# Nanobody variants against Ignisphaera lipoate–protein ligase

The target was lipoate–protein ligase from Ignisphaera.

Target sequence: MAIQLERTIRARGGKTVTIYMKISNCRILDIAITGDFFSYPEDAIERLERALALCASIACIELAIDTISRSAHLLGVEWEELKQYLVDMFRLGCQ

Starting nanobody, numbered sequentially along the chain: DVQLQASGGGSVQAGGSLRLSCVASQNIFSLYSMGWYRQVPGSQRERVALIKSNRAFYAGSVEGRFTISRDNAKNSIYLQMNNLKPEDSAVYYCRAYLDSYYWGQGTQVTVSS

Predicted starting complex, target first:
Amino acid sequence: MAIQLERTIRARGGKTVTIYMKISNCRILDIAITGDFFSYPEDAIERLERALALCASIACIELAIDTISRSAHLLGVEWEELKQYLVDMFRLGCQ
Amino acid sequence: DVQLQASGGGSVQAGGSLRLSCVASQNIFSLYSMGWYRQVPGSQRERVALIKSNRAFYAGSVEGRFTISRDNAKNSIYLQMNNLKPEDSAVYYCRAYLDSYYWGQGTQVTVSS
């Protein structure tokens, strides 16, 4: 049975990040990352979401973040805090 | 290549309602996401509503007043805008994502006090 988690988090810069994560058997089946922060290129978050799909480990999540962050910038949230939010939600859904 | 046609803009008094429509040139079921954005002169486009994974996400400024929906049979998404305020006045754009962004032409919404 899939577990669906949604968190709205205030980043250190004052922006809001909403993360929806659907997990089954410690595998991300679906994810959405939204908020009033900005990304450059504009589709960096969609690319991150696709890279996170089917992740079944923290290492996979960290690699996805590391890969996208090499070619993208966020304004209003730091890549490291976004990574931590995702890892925390994954751990919760994987228990 | 995705082509989008937005419609339904117009003028309305504060407290009124409008419904925007956006028709896609290909089956919207196959799109990664679709949404509504708005822009006032001198500002960046802001996301108003997004539909992805059969879930809707809203900007805080419109939550509870705006509803995004989709009709796969008509290849369309809609933005129902209720309790409109003067600060909602903007050009509204429909956007789709598949392998890149595709934007519709803007439709003007003007809310008078």
């Amino acid at each position: 049975m899939a577990i669906q988690l949604e968190r709205t988090i205030r980043a250190r810069g004052g922006k809001t990040v909403t993360i929806y994560m659907k997990i089954s058997n410690c595998r991300i089946l679906d994810i959405a990352i939204t908020g009033d922060f900005f990304s450059y290129p504009e589709d960096a978050i969609e690319r991150l979401e696709r890279a996170l799909a089917l992740c079944a480990s923290i290492a996979c999540i960290e690699l996805a973040i590391d890969t996208i962050s090499r070619s993208a910038h966020l304004l209003g949230v730091e890549w490291e805090e976004l990574k931590q939010y995702l890892v925390d939600m994954f751990r919760l859904g994987c228990q | 290549d995705v082509q989008l046609q937005a419609s339904g803009g117009g003028s309305v008094q504060a407290g009124g309602s409008l419904r925007l429509s956006c028709v896609a040139s290909q089956n919207i079921f196959s799109l990664y996401s679709m949404g509504w954005y708005r822009q006032v002169p001198g500002s960046q486009r802001e996301r108003v509503a997004l539909i992805k994974s059969n879930r809707a996400f809203y900007a805080g400024s419109v939550e509870g007043r705006f509803t995004i929906s989709r009709d796969n049979a008509k290849n369309s998404i809609y933005l129902q805008m209720n309790n409109l305020k003067p600060e909602d006045s903007a050009v509204y754009y429909c956007r789709a994502y598949l392998d890149s962004y595709y934007w519709g032409q803007g439709t003007q919404v003007t809310v008078s006090s």

All structures and binding effects were predicted by computation, and none was measured in an experiment.

## 1. Position 97

The replacement was Y to N at position 97 in the binder's CDR3. Y97 had rested against target D43 and E46 and hydrogen-bonded to D43. The variant was predicted to impair binding severely and was dropped. No reliable pose emerged, suggesting that a small amide could not supply the ring's broad contact surface.

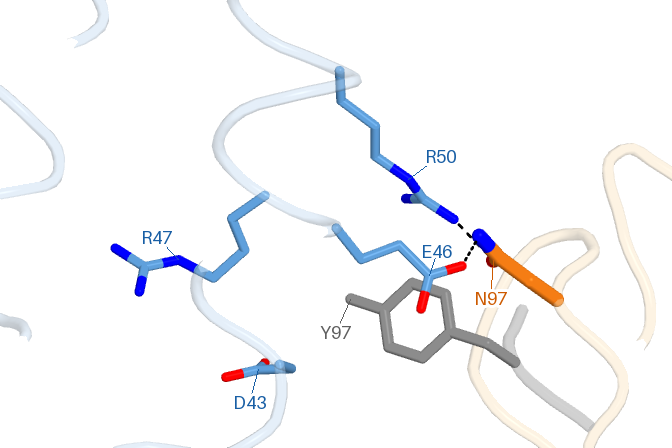
Y to N at position 97, with the old side chain gray, the new one orange, and target D43, E46, R47 and R50 blue. The close-ups each come from a single predicted structure, whose polar contacts are dashed; some don't hold up in repeat predictions, and the text doesn't count them.

## 2. Positions 52 and 99

This variant combined K to R at position 52 (CDR2) with D to E at position 99 (CDR3). K52 had contacted target D30, E49 and the I31 backbone, while D99 grazed target R50. Predicted binding was impaired, so the parent sequence stayed. R52 kept the D30 salt bridge and I31 hydrogen bond but lost E49, and E99 grazed target D43. The bulkier arginine may have fitted poorly, though neither replacement was isolated.

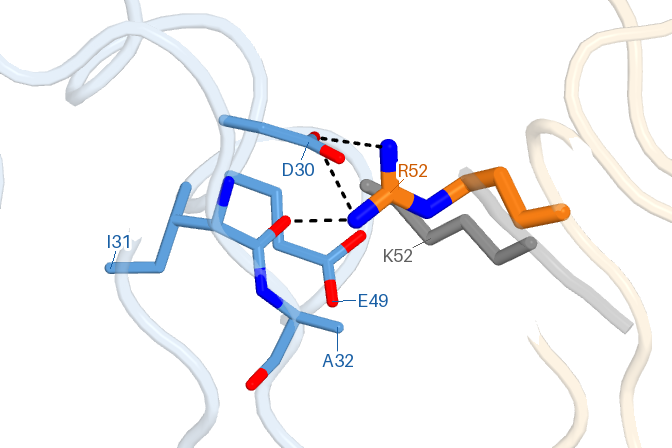
K to R at position 52, with target D30, I31, A32 and E49.

## 3. Position 29

F to S at position 29 changed a CDR1 residue with no lasting target contact. It was predicted to improve binding and entered the parent sequence. S29 made no lasting contact either, so the effect was presumably indirect. Binder K52 switched its salt bridge from target D30 to E49, and binder S53 and F57 gained packing against target Y20 and T18, respectively.

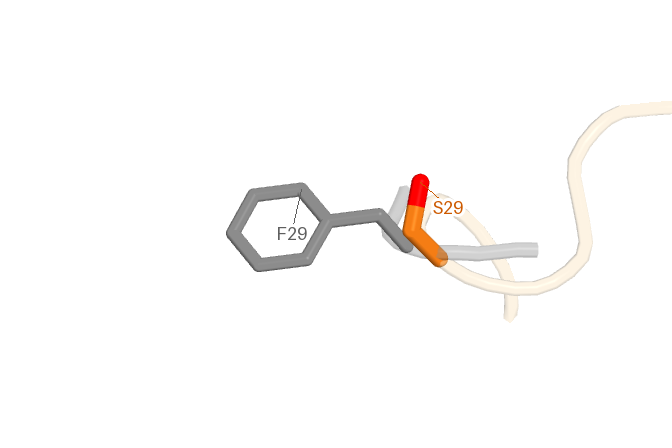
F to S at position 29, with no target residue near enough to draw.

## 4. Positions 57 and 99

F to L at position 57 (CDR2) accompanied D to H at position 99. F57 had covered target T18, Y20, A32 and T34, while D99 brushed target D43. The pair was predicted to impair binding greatly and was discarded. In a shifted pose, H99 hydrogen-bonded to target R50, but L57 reached only A32 and T34. The smaller nonpolar footprint was one possible cause.

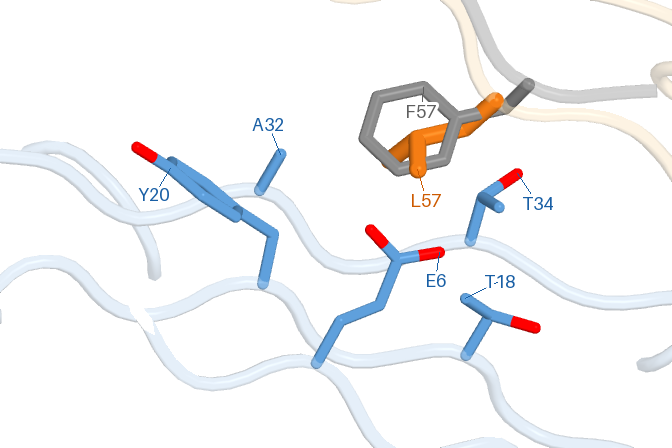
F to L at position 57, with target T18, Y20, A32 and T34.

## 5. Position 32

Y to E at position 32 (CDR1) removed a ring that lay against target E46, E49 and R50 and hydrogen-bonded to E49. The predicted impairment was large, and the parent sequence was kept. No dependable pose was found. In this background, an acid near two target glutamates may have been a poor exchange for the ring's packing.

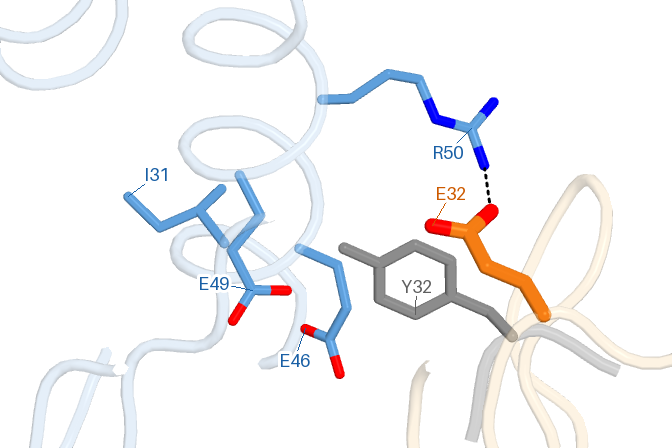
Y to E at position 32, with target I31, E46, E49 and R50.

## 6. Position 101

Next came Y to L at position 101 (CDR3). Y101 had touched target E42, D43 and E46, hydrogen-bonding to E46 and the E42 backbone. Predicted binding improved, and this variant became the parent sequence. L101 lay against E42 and D43, binder R47 gained contact with target T34 and G35, and binder K52 regained its bridge to target D30. A compact nonpolar side chain may have allowed a better overall fit, outweighing the lost hydrogen bonds.

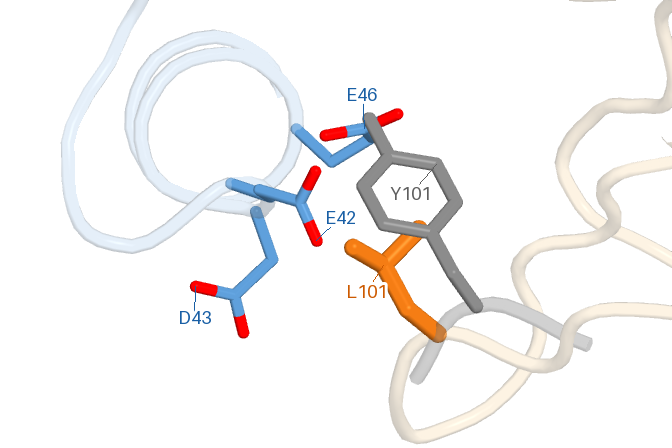
Y to L at position 101, with target E42, D43 and E46.

## 7. Position 97

Y to E at position 97 replaced the ring still resting on target D43 and E46. Binding was predicted to be severely impaired, and Y97 was retained. The complex could not be modelled reliably, plausibly because packing was lost and a negative charge faced two acids.

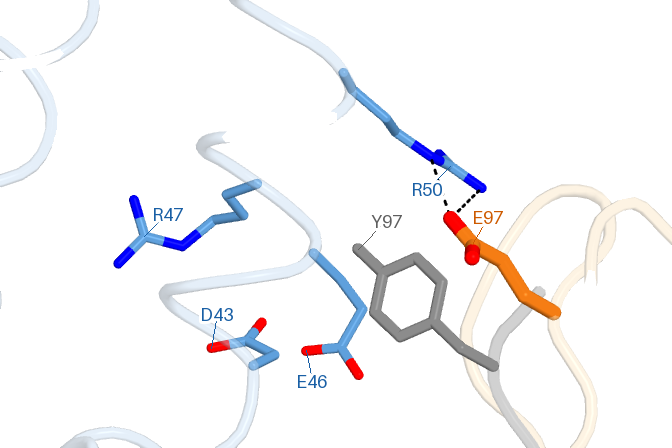
Y to E at position 97, with target D43, E46, R47 and R50.

## 8. Position 50

L to Y at position 50 enlarged a CDR2 residue that only grazed target T34. The variant was predicted to impair binding and was set aside. Y50 brushed target A32, I33, T34 and E49, while binder R47 lost its packing against target T34 and G35. The ring perhaps displaced its neighbours without making firm contacts itself.

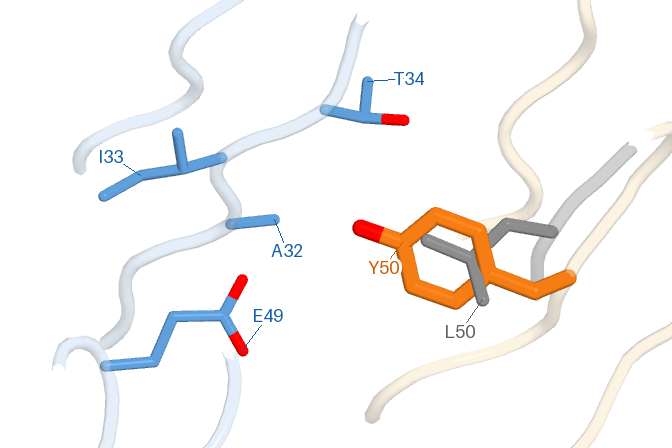
L to Y at position 50, with target A32, I33, T34 and E49.

## 9. Position 101

L to K at position 101 put a positive charge where leucine had touched target E42 and D43. Predicted binding was greatly impaired, so L101 stayed. The pose moved, and K101 found no stable partner despite those acids. Nonpolar packing apparently mattered more here than complementary charge.

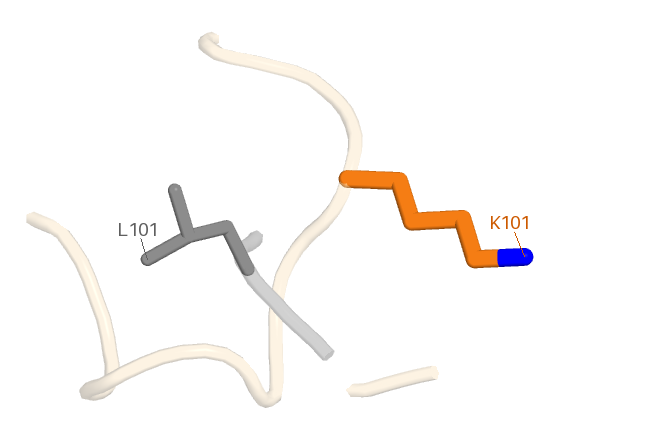
L to K at position 101, with the old binder overlaid on the new pose and no target residue near enough to draw.

## 10. Position 57

F to H at position 57 altered the ring spanning target T18, Y20, A32 and T34. A large impairment of binding was predicted, and the variant was dropped. H57 retained only Y20 and A32, and new hydrogen bonds elsewhere did not compensate. This uncharged strand surface probably suited the larger, more hydrophobic ring.

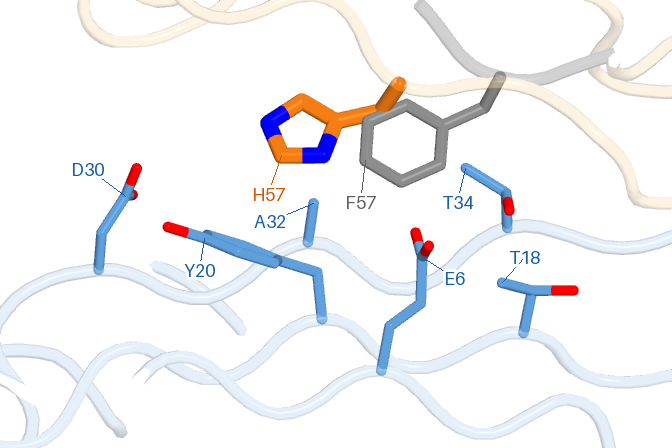
F to H at position 57, with target T18, Y20, A32 and T34.

## 11. Positions 32 and 57

Y to R at position 32 was paired with F to V at position 57. Y32 had contacted target E46, E49 and R50, and F57 the strand patch around target Y20. Together they were predicted to impair binding severely, and neither was kept. R32 merely grazed E49, and V57 reached only target T34. Losing either ring could have contributed.

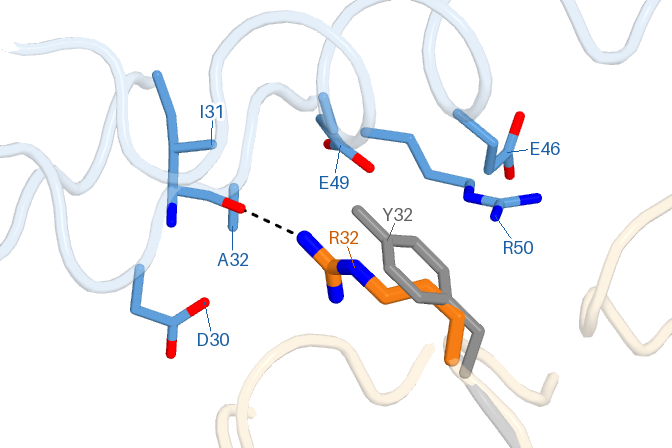
Y to R at position 32, with target residues including E46, E49 and R50.

## 12. Position 101

L to N at position 101 made the residue against target E42 and D43 polar. This was predicted to impair binding, leaving the parent sequence unchanged. N101 only brushed both acids, and binder R95 lost its hydrogen bond to the E42 backbone. Although similar in size, the amide probably packed less well than leucine.

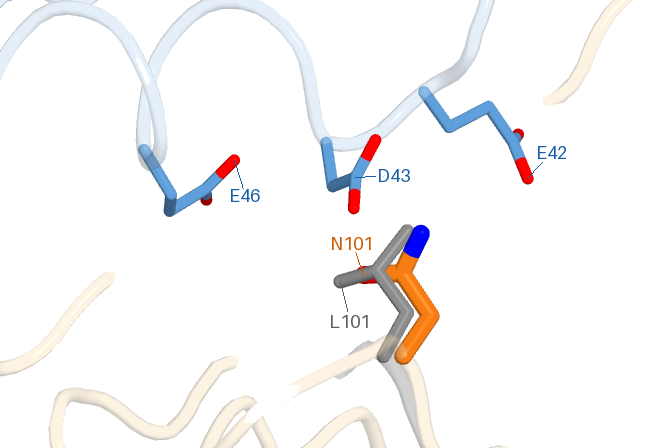
L to N at position 101, with target E42, D43 and E46.

## 13. Position 53

S to E at position 53 (CDR2) removed a hydroxyl that hydrogen-bonded to target D30. With predicted binding impaired, the variant was discarded. E53 made only glancing contact with D30, likely because a carboxylate could not donate that hydrogen bond and was repelled by the aspartate.

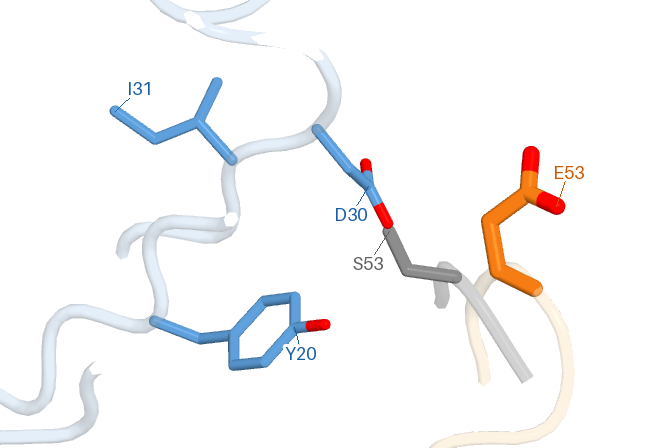
S to E at position 53, with target Y20, D30 and I31.

## 14. Position 95

R to H at position 95 (CDR3) replaced a residue that formed a salt bridge with target E46 and hydrogen-bonded to the target E42 backbone. The replacement was predicted to impair binding and was not kept. H95 held no lasting contact, presumably being too short and mostly uncharged.

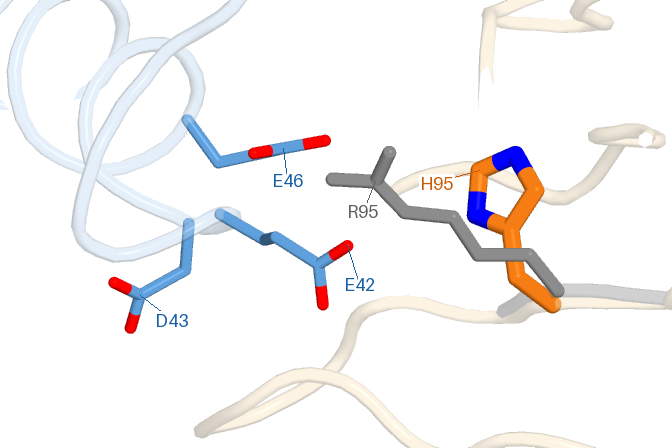
R to H at position 95, with target E42, D43 and E46.

## 15. Positions 53 and 98

S to E at position 53 returned alongside L to E at position 98 (CDR3). S53 had hydrogen-bonded to target D30, and the L98 backbone to target R50. Predicted binding was greatly impaired, and both were dropped. E98 preserved the backbone bond, while E53 sat near the like charge of D30. The result was poorer than with E53 alone, suggesting an added cost from E98.

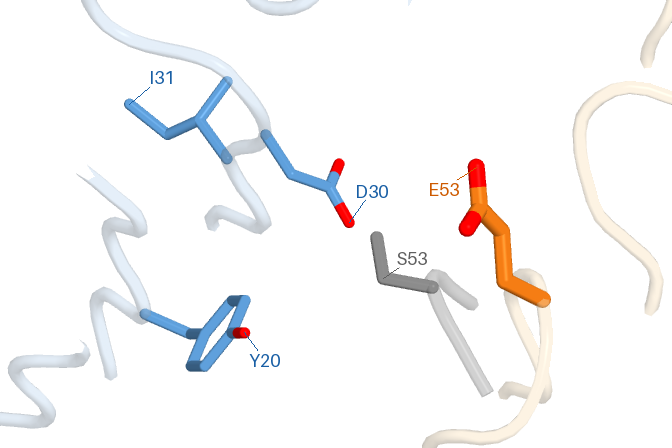
S to E at position 53 in the double variant, with target Y20, D30 and I31.

## 16. Positions 32 and 97

Y to V at position 32 and Y to T at position 97 removed two rings that together covered target D43, E46, E49 and R50. The variant was predicted to impair binding severely and went no further. It gave no trustworthy pose, perhaps because two short, branched side chains left too little contact along the target helix.

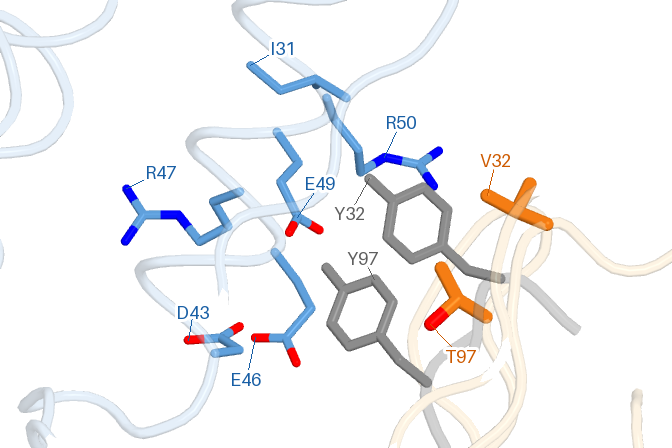
Y to V at position 32 and Y to T at position 97, with target D43, E46, E49 and R50.

## 17. Position 95

R to N at position 95 shortened the residue linking to target E46 and the E42 backbone. Impaired binding was predicted, so R95 remained. Like histidine, asparagine made no persistent contact, which suggested a need for arginine's reach and charge.

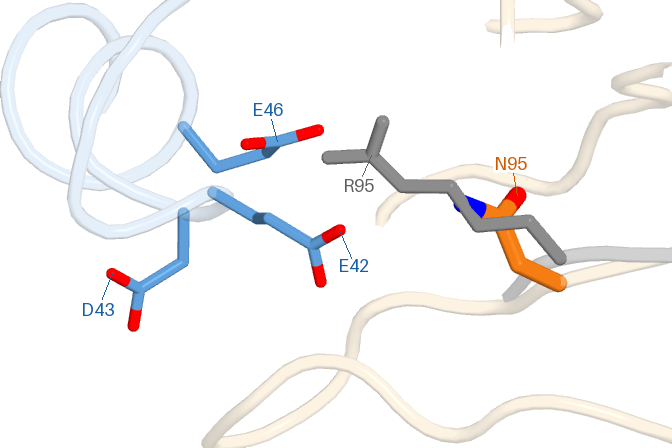
R to N at position 95, with target E42, D43 and E46.

## 18. Positions 31 and 32

In CDR1, L to F at position 31 joined Y to E at position 32. L31 had no stable target contact, whereas Y32 lay against target E46, E49 and R50. The pair was predicted to improve binding and entered the parent sequence. E32 formed a salt bridge with R50, while F31 made no lasting contact. Binder Y97 gained packing against R50, and binder K52 traded its bonds to target D30 and I31 for one to the I33 backbone.

The new charge pair may have helped, but E32 had fared badly in variant 5. Both F31 and L101 distinguished this variant from that one, so the reversal could not be assigned to a single replacement.

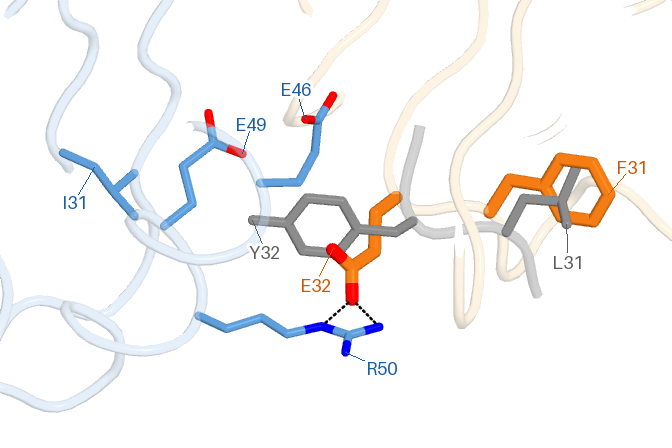
Y to E at position 32 and L to F at position 31, with target I31, E46, E49 and R50.

## 19. Position 52

K to R at position 52 was tried alone. K52 had touched target A32, hydrogen-bonded to the I33 backbone and formed a salt bridge with E49. The replacement was predicted to impair binding greatly and was rejected. R52 bridged target D30 and E49 and bonded to the I31 backbone, but lost A32 and I33. Lysine's fit seemed to matter more than an extra salt bridge.

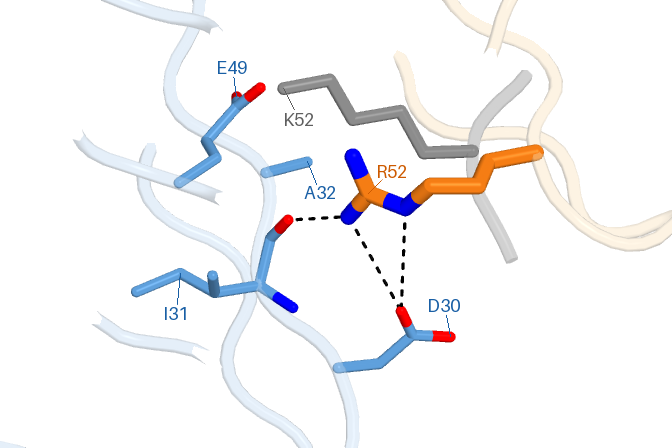
K to R at position 52, with the old binder overlaid on the new pose beside target D30, I31, A32 and E49.

## Final design

Variant 18 was the best overall, with predicted binding greatly improved over the start and a confidently modelled interface. It carried F to S at position 29, L to F at position 31, Y to E at position 32 and Y to L at position 101.

Final sequence: DVQLQASGGGSVQAGGSLRLSCVASQNISSFESMGWYRQVPGSQRERVALIKSNRAFYAGSVEGRFTISRDNAKNSIYLQMNNLKPEDSAVYYCRAYLDSLYWGQGTQVTVSS

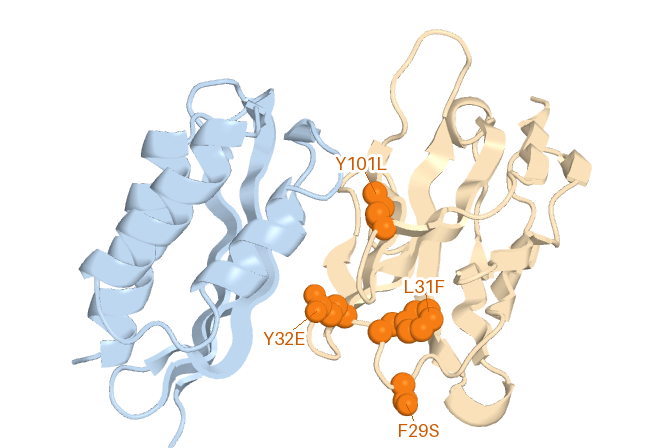
The final complex, with the target pale blue, the binder pale orange and side chains that differ from the start as orange spheres.

## What this target wants from a binder

Along the target's acidic helix and adjoining loop, the predictions favored an aromatic ring at binder position 97, a long positive side chain at 95 reaching target E46, and a compact nonpolar leucine at 101. On the target's strands, they favored binder F57 as a hydrophobic cover, S53 as a small hydrogen-bond donor to target D30, and lysine over arginine at 52. Binder position 32 depended on context: glutamate paired with target R50 was favored only in a design that also carried F31 and L101.

The predictions disfavored acids at binder positions 53 and 97, smaller or more polar residues at 57 and 97, shorter ones at 95, lysine or asparagine at 101, and tyrosine at 50. Despite the target's many acids, added positive charge did not make up for lost packing in these models.